# A nanobody against a DUF1566 domain-containing protein

A loop tyrosine, flanked by a glycine and a leucine, sits at the centre of this site on a DUF1566 domain-containing protein from Nitrogeniibacter aestuarii. The binder is a 114-residue nanobody. All structures and outcomes here come from computational prediction, and none has been measured.

Target sequence: MRRSKKQGRQALSEASCVGERSVKWLQMVGVLLCAPLTPLMGHAGDAEGAVGCKAGAGAEQSEPRAFGRYVLHGAIVFDQDTQLTWQRCSVGQRWDNARGCVGDVRFFSFDEAQEQGGGQWRVPTKEELGSLVDQARVEAKRTPTIDPVAFPNLDKINYGYWSSTPSDASQGWYVGFNAGDLEFSHRYRGYLFAVRLVCGEP

Starting nanobody: QVQLQESGGGLVQAGGSLRLSCAASGSIFREANVGWYRQAPGKQREFVAISYKEYTSYAGSVKGRFTISRDNAKNTVYLQMNSLEPEDTAVYYCNVFDLSGEYWGQGTQVTVSA

Predicted structure:
């Protein structure tokens, strides 16, 4: 689950040192002093687990908009079924409020794909990635088999997306979002597929 | 149905060069992953080089020595192998992956003598 709300250890240390909780109840000590906060209880681990997933630099924020199981929020989308947040664009594209995902989808070998996360964003497990398969579109034989409103502008030919899940020393798991064979599959790690990043606990 | 024919393998001394070719029938390379894998005796098949659109990727052991290129008009992919070492000795397989499936050639032997 999410990290504690403790961020920027240096900044937090100085905030504690600011003496926010000086006690002035003794008459003999009428001077308010800045004293370090001394927590007497052990730290609750990550008592507050909410982690905000933020759009990357250059993305405009917009009002949340529900669309089926998805809550659209500019460059990112919250999936109410899995509680995961996804980038709406594939790696290589950027979000534009007027045009959706602009630019070319980039393609990576399995090992290169694992390097595409950053900050809160990570490469999904095969199960997480597979959760994006839209079963109604599969049954209707519509391509792509992912919600095209939530996830616009996939590459027109290569619908393969790498997961973070290795299959063995030479292969990794991927999900294809095309109307044909639309299941979890594994391929040699050299194959060039796209990447979609996810935020949230597995 | 896609058929793949490799050529250009053979025996070469260490430090030498070879150029492998793989011609495909019935496939359009422009929209496919096309590449090369190799298998040395007693080892698993390993990735060598791959091309998709303008993107290429290489195994670390061949980066800087091997170059993949493609001629979409001829449905042919090439592997230029320079500075060959005995450790490059293997059967080299052409591979094509597109919407219709995954296809492998029968392989061509490359042998690098000391």
């Amino acid at each position: 689950m999410r990290r504690s709300k403790k961020q920027g250890r240096q900044a937090l240390s100085e905030a504690s040192c600011v003496g926010e909780r000086s006690v002035k109840w003794l008459q003999m000590v009428g001077v308010l002093l800045c004293a370090p906060l001394t927590p007497l209880m052990g730290h609750a681990g990550d008592a507050e687990g909410a982690v905000g997933c933020k759009a990357g630099a250059g993305a405009e924020q917009s009002e949340p908009r529900a669309f089926g199981r998805y809550v659209l929020h500019g460059a990112i989308v919250f999936d109410q079924d899995t509680q995961l947040t996804w980038q709406r664009c594939s790696v290589g594209q950027r979000w534009d409020n007027a045009r959706g995902c602009v630019g070319d989808v980039r393609f990576f070998s399995f090992d290169e794909a694992q390097e595409q996360g950053g900050g809160q964003w990570r490469v999904p497990t095969k199960e997480e990635l597979g959760s994006l398969v839209d079963q109604a579109r599969v049954e209707a034989k519509r391509t792509p088999t992912i919600d095209p409103v939530a996830f616009p502008n996939l590459d027109k030919i290569n619908y393969g997306y790498w997961s973070s899940t290795p299959s063995d020393a030479s292969q990794g798991w991927y999900v294809g979002f095309n109307a044909g064979d639309l299941e979890f599959s594994h391929r040699y790690r050299g194959y060039l597929f796209a990447v979609r990043l996810v935020c949230g606990e597995p | 149905q896609v058929q793949l024919q490799e050529s250009g393998g053979g025996l070469v001394q260490a430090g030498g060069s070879l150029r492998l070719s793989c011609a495909a029938s019935g496939s359009i390379f422009r929209e496919a992953n096309v590449g090369w894998y190799r298998q040395a005796p007693g080892k698993q098949r390993e990735f060598v080089a791959i091309s998709y659109k303008e993107y290429t990727s290489y195994a670390g052991s061949v980066k800087g020595r091997f170059t993949i290129s493609r001629d979409n008009a001829k449905n042919t992919v090439y592997l230029q192998m320079n500075s060959l070492e005995p450790e490059d000795t293997a059967v080299y397989y052409c591979n094509v992956f597109d919407l219709s499936g995954e296809y492998w050639g029968q392989g061509t032997q490359v042998t690098v003598s000391a």

Numbering runs sequentially along each chain, without an antibody scheme. The central tyrosine is the target's Tyr191, contacted by the binder's Tyr37, Ile50, Asn95, Phe97 and Glu102. The binder's CDR1 and CDR2 cover the neighbouring Leu192, and CDR2 extends to the target's Phe107 and Asp155. Each mutant is built on, and compared with, the incumbent, the best design so far.

## I50V, K53N and E102V

In CDR2, Ile50 rests on the target's Gly190, Tyr191 and Leu192, and Lys53 pairs with its Asp155. Glu102 in CDR3 hydrogen-bonds to Tyr191. With all three replaced, predicted binding is far weaker. The model cannot place this mutant reliably. Removing both charges while trimming a hydrophobic contact may be too much, but the costs cannot be separated.

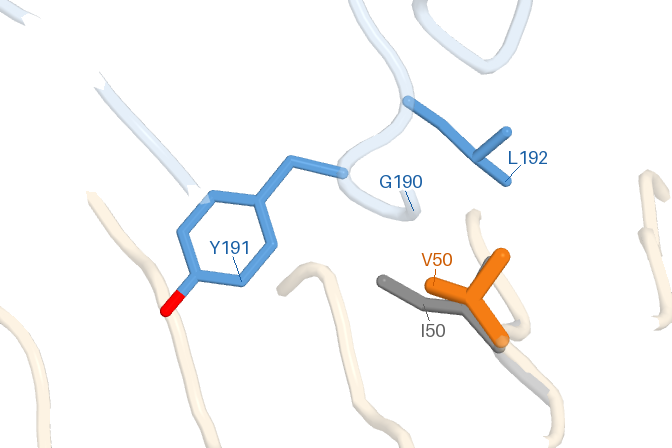
I50V overlaid on the earlier pose near Gly190, Tyr191 and Leu192, with the old side chain gray, the new one orange and target residues blue. These views use one predicted model apiece and draw its polar contacts as dashes; only those that persist from model to model count as bonds in the text.

## N33Q

Asn33 in CDR1 lies against the target's Leu192 and hydrogen-bonds to its backbone. Lengthening it by one methylene is computed to be highly favorable, and this mutant becomes the incumbent.

Gln33 makes the same contacts, but its neighbours adjust. The binder's Tyr52 gains a hydrogen bond to Asn158, Tyr55 moves from Arg106 to Leu192, and Leu99 meets Ile157, while Ile50 leaves Gly190. The longer amide probably reaches the backbone at a spacing that suits the surrounding loops.

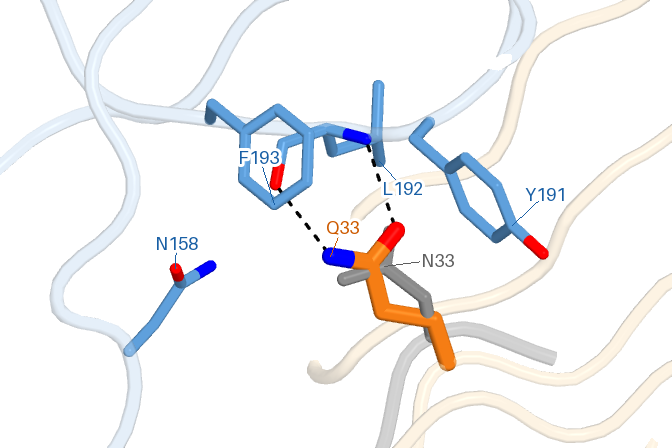
N33Q beside the target's Asn158, Tyr191, Leu192 and Phe193.

## Y52H, S57K and L99T

Tyr52 in CDR2 contacts the target's Phe107, Asn158 and Leu192. Ser57 now only grazes Ser109, Glu112 and Leu192, and Leu99 in CDR3 leans on Ile157 and Tyr159. Predicted binding is essentially unchanged, so the incumbent stays.

His52 keeps the Asn158 hydrogen bond and Lys57 forms a salt bridge with Glu112, but Thr99 makes little contact. Gains and losses may cancel, or each may be minor.

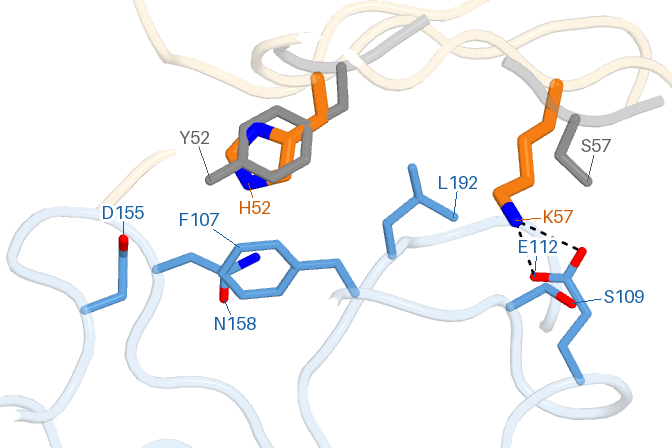
Y52H and S57K among the target's Phe107, Glu112, Asn158 and Leu192.

## Y52S, Y55F and S57M

The binder's Tyr52 and Tyr55 both cover the target's Phe107 and Leu192, with Ser57 at the margin. The mutant is far less likely to bind, by the model, and has no dependable pose. Losing the ring at 52 is the plausible cause, since serine cannot cover that hydrophobic surface, though the other mutations may contribute.

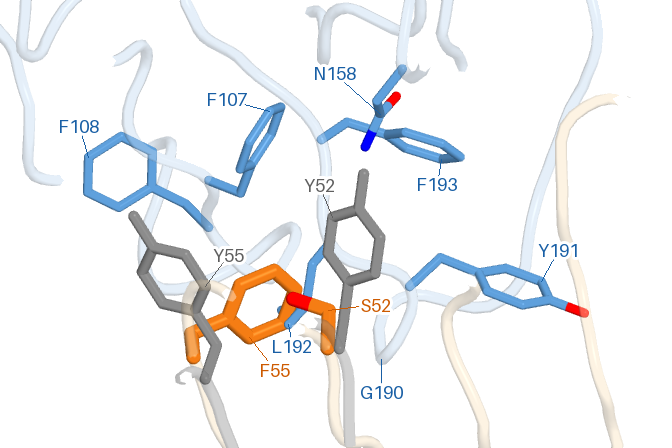
Y55F and Y52S overlaid on the earlier pose near the target's Phe107, Asn158 and Leu192.

## Y52F, K53R and F97L

Tyr52 hydrogen-bonds to the target's Asn158, Lys53 pairs with Asp155, and Phe97 in CDR3 lies across Arg187, Tyr191 and Phe193. Predicted binding is stronger, and all three mutations join Gln33 in the incumbent.

Phe52 keeps the packing without the hydrogen bond, and Arg53 keeps the salt bridge. Leu97 still touches both target rings but releases Arg187, which now pairs with the binder's Glu102. The smaller side chain may make room for that pairing, although no mutation here is tested alone.

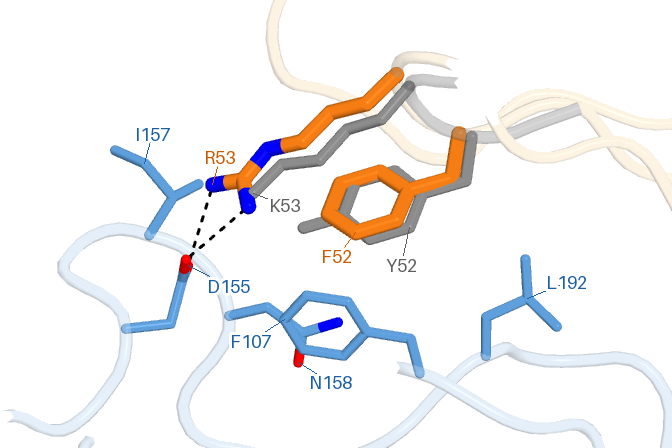
Y52F and K53R with the target's Phe107, Asp155, Asn158 and Leu192.

## F52I

Phe52 spans the target's Phe107, Asn158 and Leu192. Substituting isoleucine is expected to hurt, and the mutation is dropped. Ile52 no longer reaches Phe107, and the binder's Tyr55 slips off Leu192. Arg53 moves against Phe107, apparently without compensating. A flat ring seems to fill this space better than a branched chain.

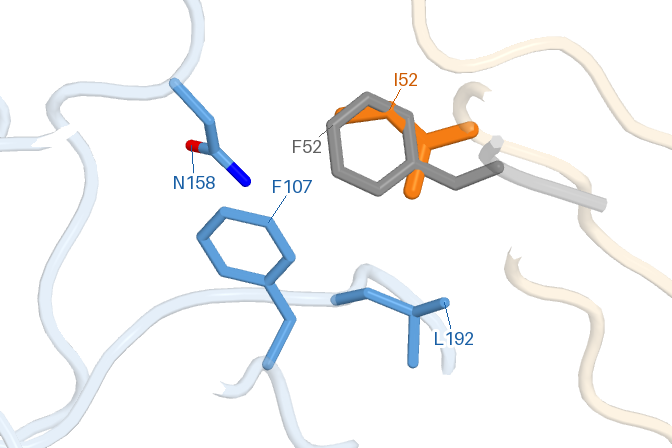
F52I near the target's Phe107, Asn158 and Leu192.

## S57Q

Ser57 sits just within reach of the target's Glu112. Glutamine makes no appreciable difference to predicted binding, so serine stays. Gln57 hydrogen-bonds to Glu112 and touches Leu192, and the binder's Tyr55 bonds to the Phe107 backbone. Such peripheral hydrogen bonds may only replace ones made with water.

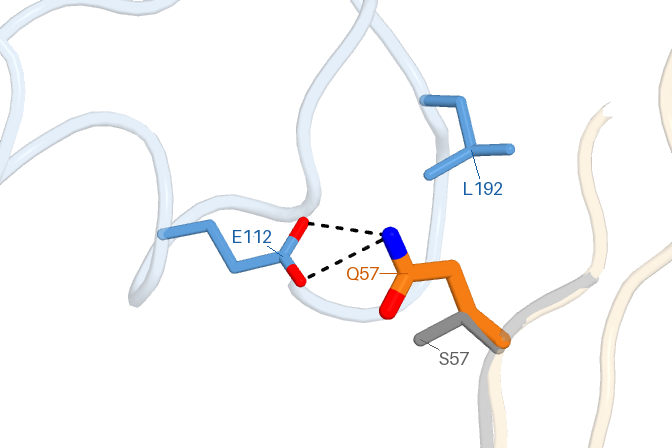
S57Q with the target's Glu112 and Leu192.

## I50L, R53A and Y55W

Ile50 contacts the target's Tyr191 and Leu192, Arg53 pairs with Asp155, and Tyr55 covers Phe107 and Leu192. The combination is computed to be unfavorable and is set aside.

Leu50 keeps its partners, but Ala53 has no lasting contact and Trp55 only skims Leu192. The binder shifts, and its Glu102 parts from Arg187. Lost charge pairing and poorer coverage of Phe107 could both contribute.

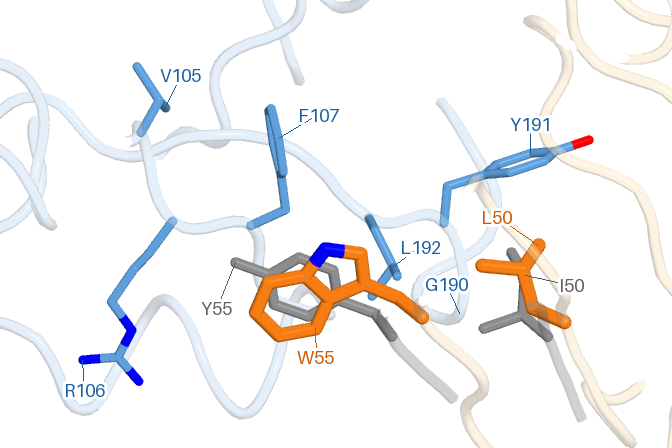
Y55W and I50L near the target's Phe107, Tyr191 and Leu192.

## F52V, R53A and Y55H

Phe52 and Tyr55 share the target's Phe107 and Leu192, while Arg53 holds Asp155. Predicted binding falls sharply. Val52 retains only Leu192, His55 retains only Phe107, and both salt bridges vanish as the pose moves. Added contacts from the binder's Leu97 and Leu99 do not appear to offset the thinner CDR2 surface.

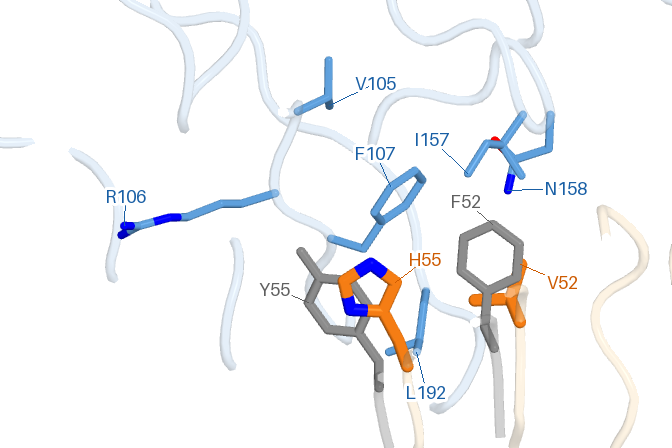
Y55H and F52V around the target's Phe107, Asn158 and Leu192.

## Q33N, I50L and L99Q

Gln33 bonds to the backbone of the target's Leu192, Ile50 lies on Tyr191 and Leu192, and Leu99 now just brushes Ile157 and Asn178. These mutations are expected to hurt badly, and no trustworthy pose emerges. Given the earlier benefit of N33Q, its reversal is the leading suspect, though it is not isolated here.

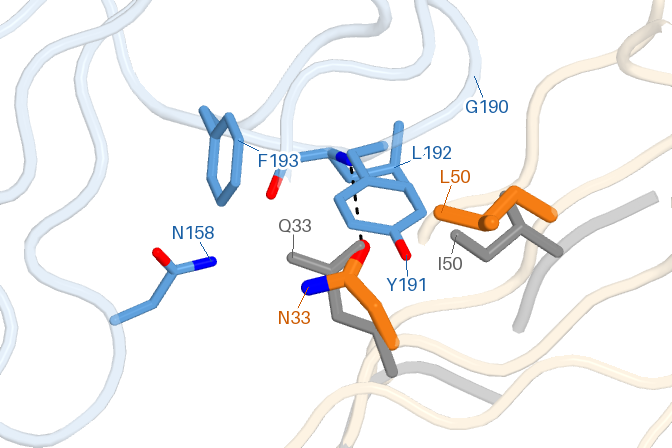
Q33N and I50L by the target's Gly190, Tyr191 and Leu192.

## L99V

Leu99 makes only glancing contact with the target's Ile157 and Asn178. Valine is computed to be neutral, leaving the incumbent in place. Val99 still brushes Ile157, and the binder's Tyr55 loses Leu192 at no evident cost. Position 99 probably bears little load.

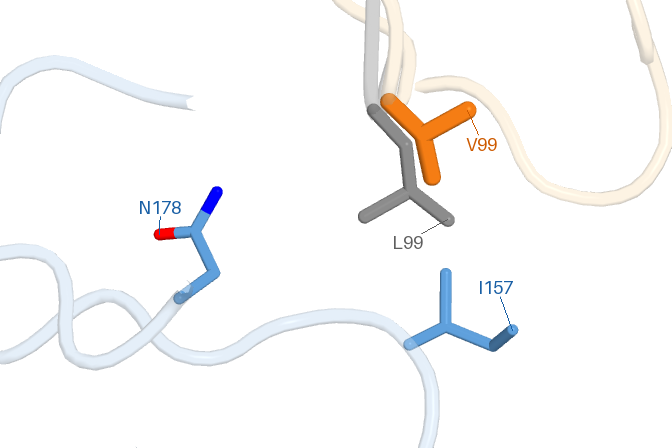
L99V beside the target's Ile157 and Asn178.

## F52L, S57E and L99I

Phe52 sits against the target's Phe107, Asn158 and Leu192, while Ser57 borders Glu112 and Leu99 borders Ile157. Predicted binding is weaker. Leu52 loses Asn158, Glu57 brings a negative charge close to Glu112, and Ile99 remains marginal. Either the missing ring or charge repulsion could explain the decline.

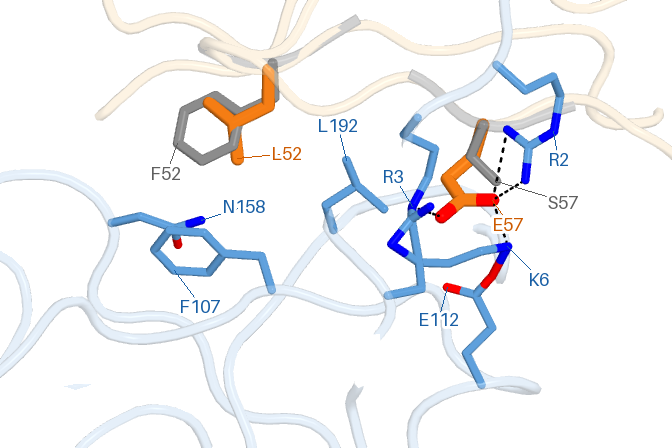
F52L and S57E near the target's Phe107, Glu112, Asn158 and Leu192.

## Q33H, F52Y and L97F

Gln33 and Phe52 both meet the target's Leu192, and Leu97 touches Tyr191 and Phe193. With histidine at 33 and the starting residues restored at 52 and 97, the mutant is less likely to bind, by the model.

His33 keeps the backbone bond and Tyr52 regains Asn158, but the pose shifts. Phe97 again covers Arg187, and the binder's Glu102 loses that salt bridge. This fits competition for the arginine, without clearing the other mutations.

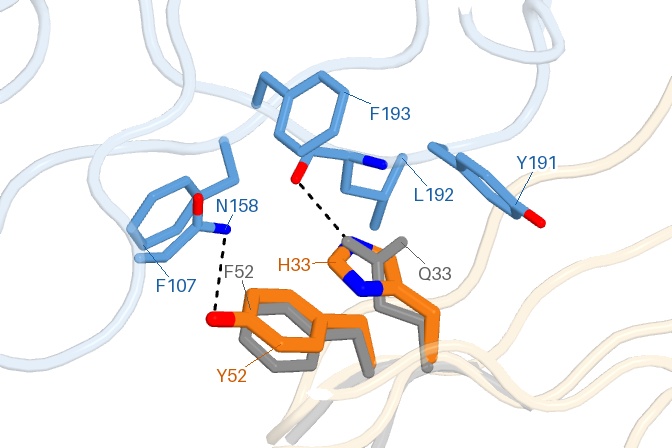
Q33H and F52Y near the target's Phe107, Asn158 and Leu192, with the old binder overlaid on the new pose.

## Q33P, Y55T and L99K

Gln33 engages the target's Leu192 backbone, Tyr55 covers Phe107 and Leu192, and Leu99 lies near Ile157. The set is computed to be strongly unfavorable.

Pro33 has no hydrogen-bond donor, Thr55 loses Phe107, and Lys99 finds no stable partner. In the shifted pose, the binder's Asn95 leaves Tyr191 and Leu97 leaves Phe193. The damage thus appears to spread to the centre of the site.

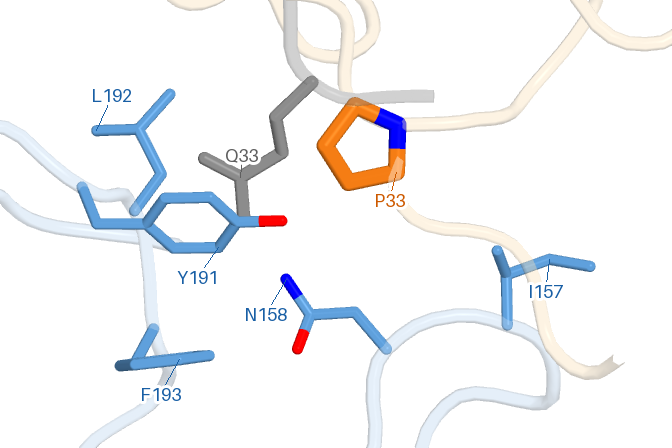
Q33P among the target's Ile157, Asn158, Tyr191 and Leu192.

## E102M

Glu102 pairs with the target's Arg187, and both hydrogen-bonds to and rests against Tyr191. Methionine is expected to hurt. It preserves the packing but neither polar interaction, and the binder moves. Since the side chains are similar in size, the carboxylate is probably what matters.

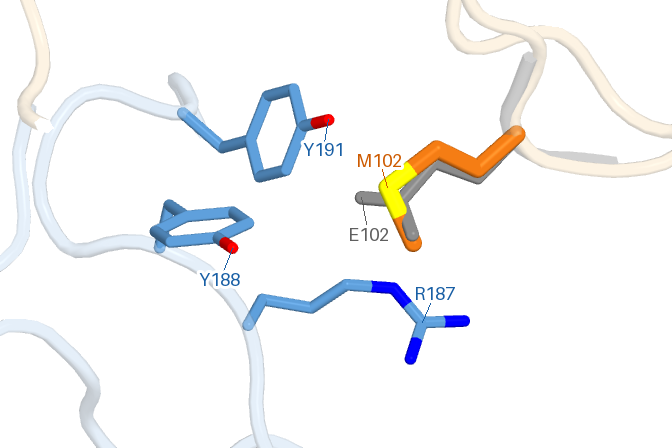
E102M with the target's Arg187, Tyr188 and Tyr191.

## Q33N

Gln33, which touches the target's Leu192 and bonds to its backbone, is now shortened on its own. Predicted binding is much weaker. Asn33 still makes the bond and also touches Tyr191, but the binder's Tyr55 loses Leu192 and Glu102 loses Arg187. The bond's presence cannot explain the difference, so the geometry in which it forms is the likelier reason.

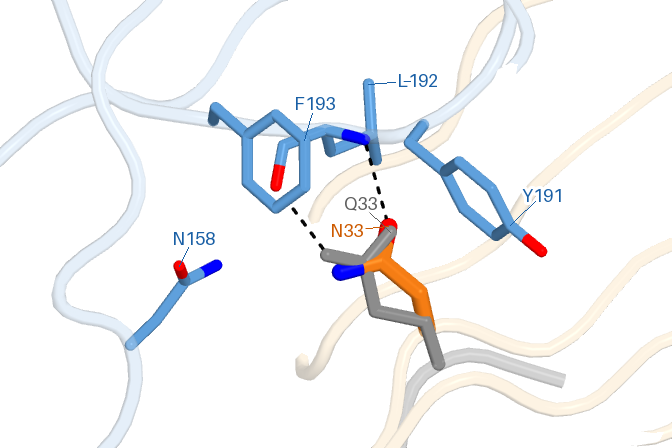
Q33N beside the target's Asn158, Tyr191, Leu192 and Phe193.

## I50Y

Ile50 fits against the target's Tyr191 and Leu192. With tyrosine there, the model rates binding as far less likely. Tyr50 adds Gly190, and the binder's Tyr37, Tyr55 and Ser57 gain hydrogen bonds. However, Tyr55 leaves Leu192 and the salt bridge from Glu102 to Arg187 breaks. The ring is probably too bulky for this central position.

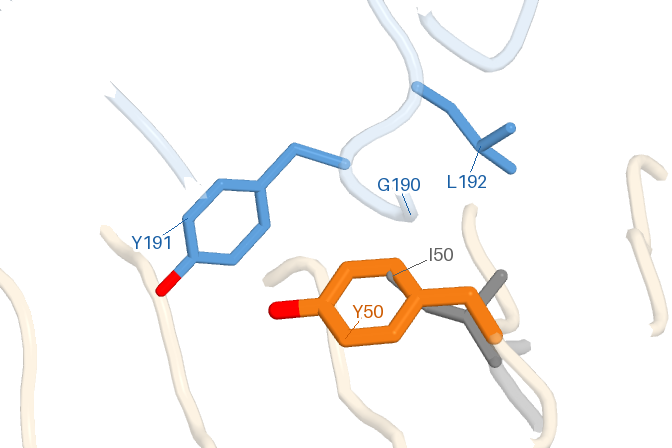
I50Y against the target's Gly190, Tyr191 and Leu192.

## F52Y, Y55Q and E102F

Phe52 and Tyr55 cover the target's Phe107 and Leu192, while Glu102 links Arg187 and Tyr191. The mutant is computed to be much less favorable and is not kept.

The pose shifts, with Tyr52 bonding to Asn158 and Gln55 to the Phe107 backbone. Gln55 loses Leu192, however, and Phe102 scarcely reaches Tyr191. As with E102M, the missing carboxylate probably accounts for part of the loss.

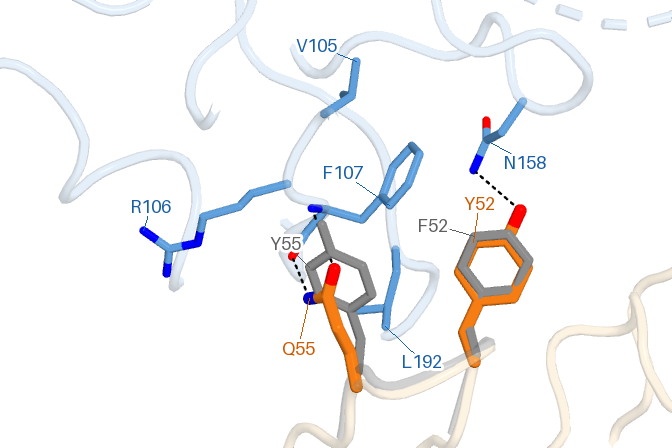
F52Y and Y55Q near the target's Phe107, Asn158 and Leu192, with the old binder overlaid on the new pose.

## The final design

The best design carries N33Q, Y52F, K53R and F97L. Its predicted binding is far stronger than that of the starting nanobody, and its interface is modelled with confidence.

Final sequence: QVQLQESGGGLVQAGGSLRLSCAASGSIFREAQVGWYRQAPGKQREFVAISFREYTSYAGSVKGRFTISRDNAKNTVYLQMNSLEPEDTAVYYCNVLDLSGEYWGQGTQVTVSA

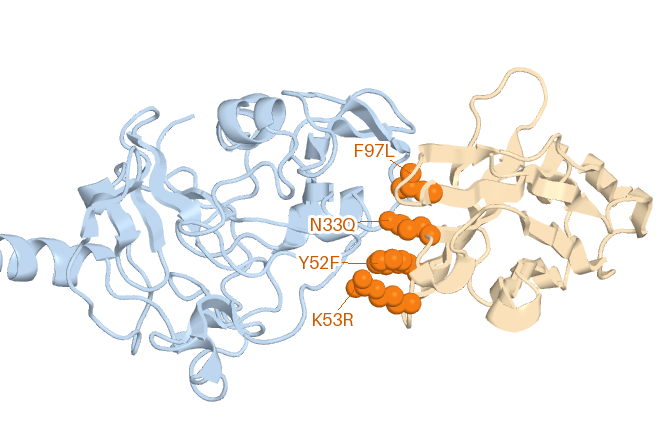
The final complex, with the target pale blue, the binder pale orange and side chains that differ from the start as orange spheres.

## What this target wants

The predictions favor a close fit around the target's Tyr191 and Leu192. The clearest preferences in the binder are glutamine at 33 for the Leu192 backbone, a compact hydrophobe such as isoleucine at 50, a ring at 52 across Phe107 and Leu192, and glutamate at 102 for Arg187 and Tyr191.

They also support a positive charge at 53 for Asp155, tyrosine at 55 and leucine at 97, though these were only varied in combinations. The binder's Asn95 on Tyr191 and its framework contacts with Tyr188 and Gly190 remain untested.

Positions 57 and 99 tolerate some change but offer no predicted gain. The model argues against asparagine at 33, tyrosine at 50, aliphatic residues at 52, hydrophobic residues at 102 and, more tentatively, an acid facing Glu112. Extra hydrogen bonds at the rim are not expected to make up for a disturbed centre.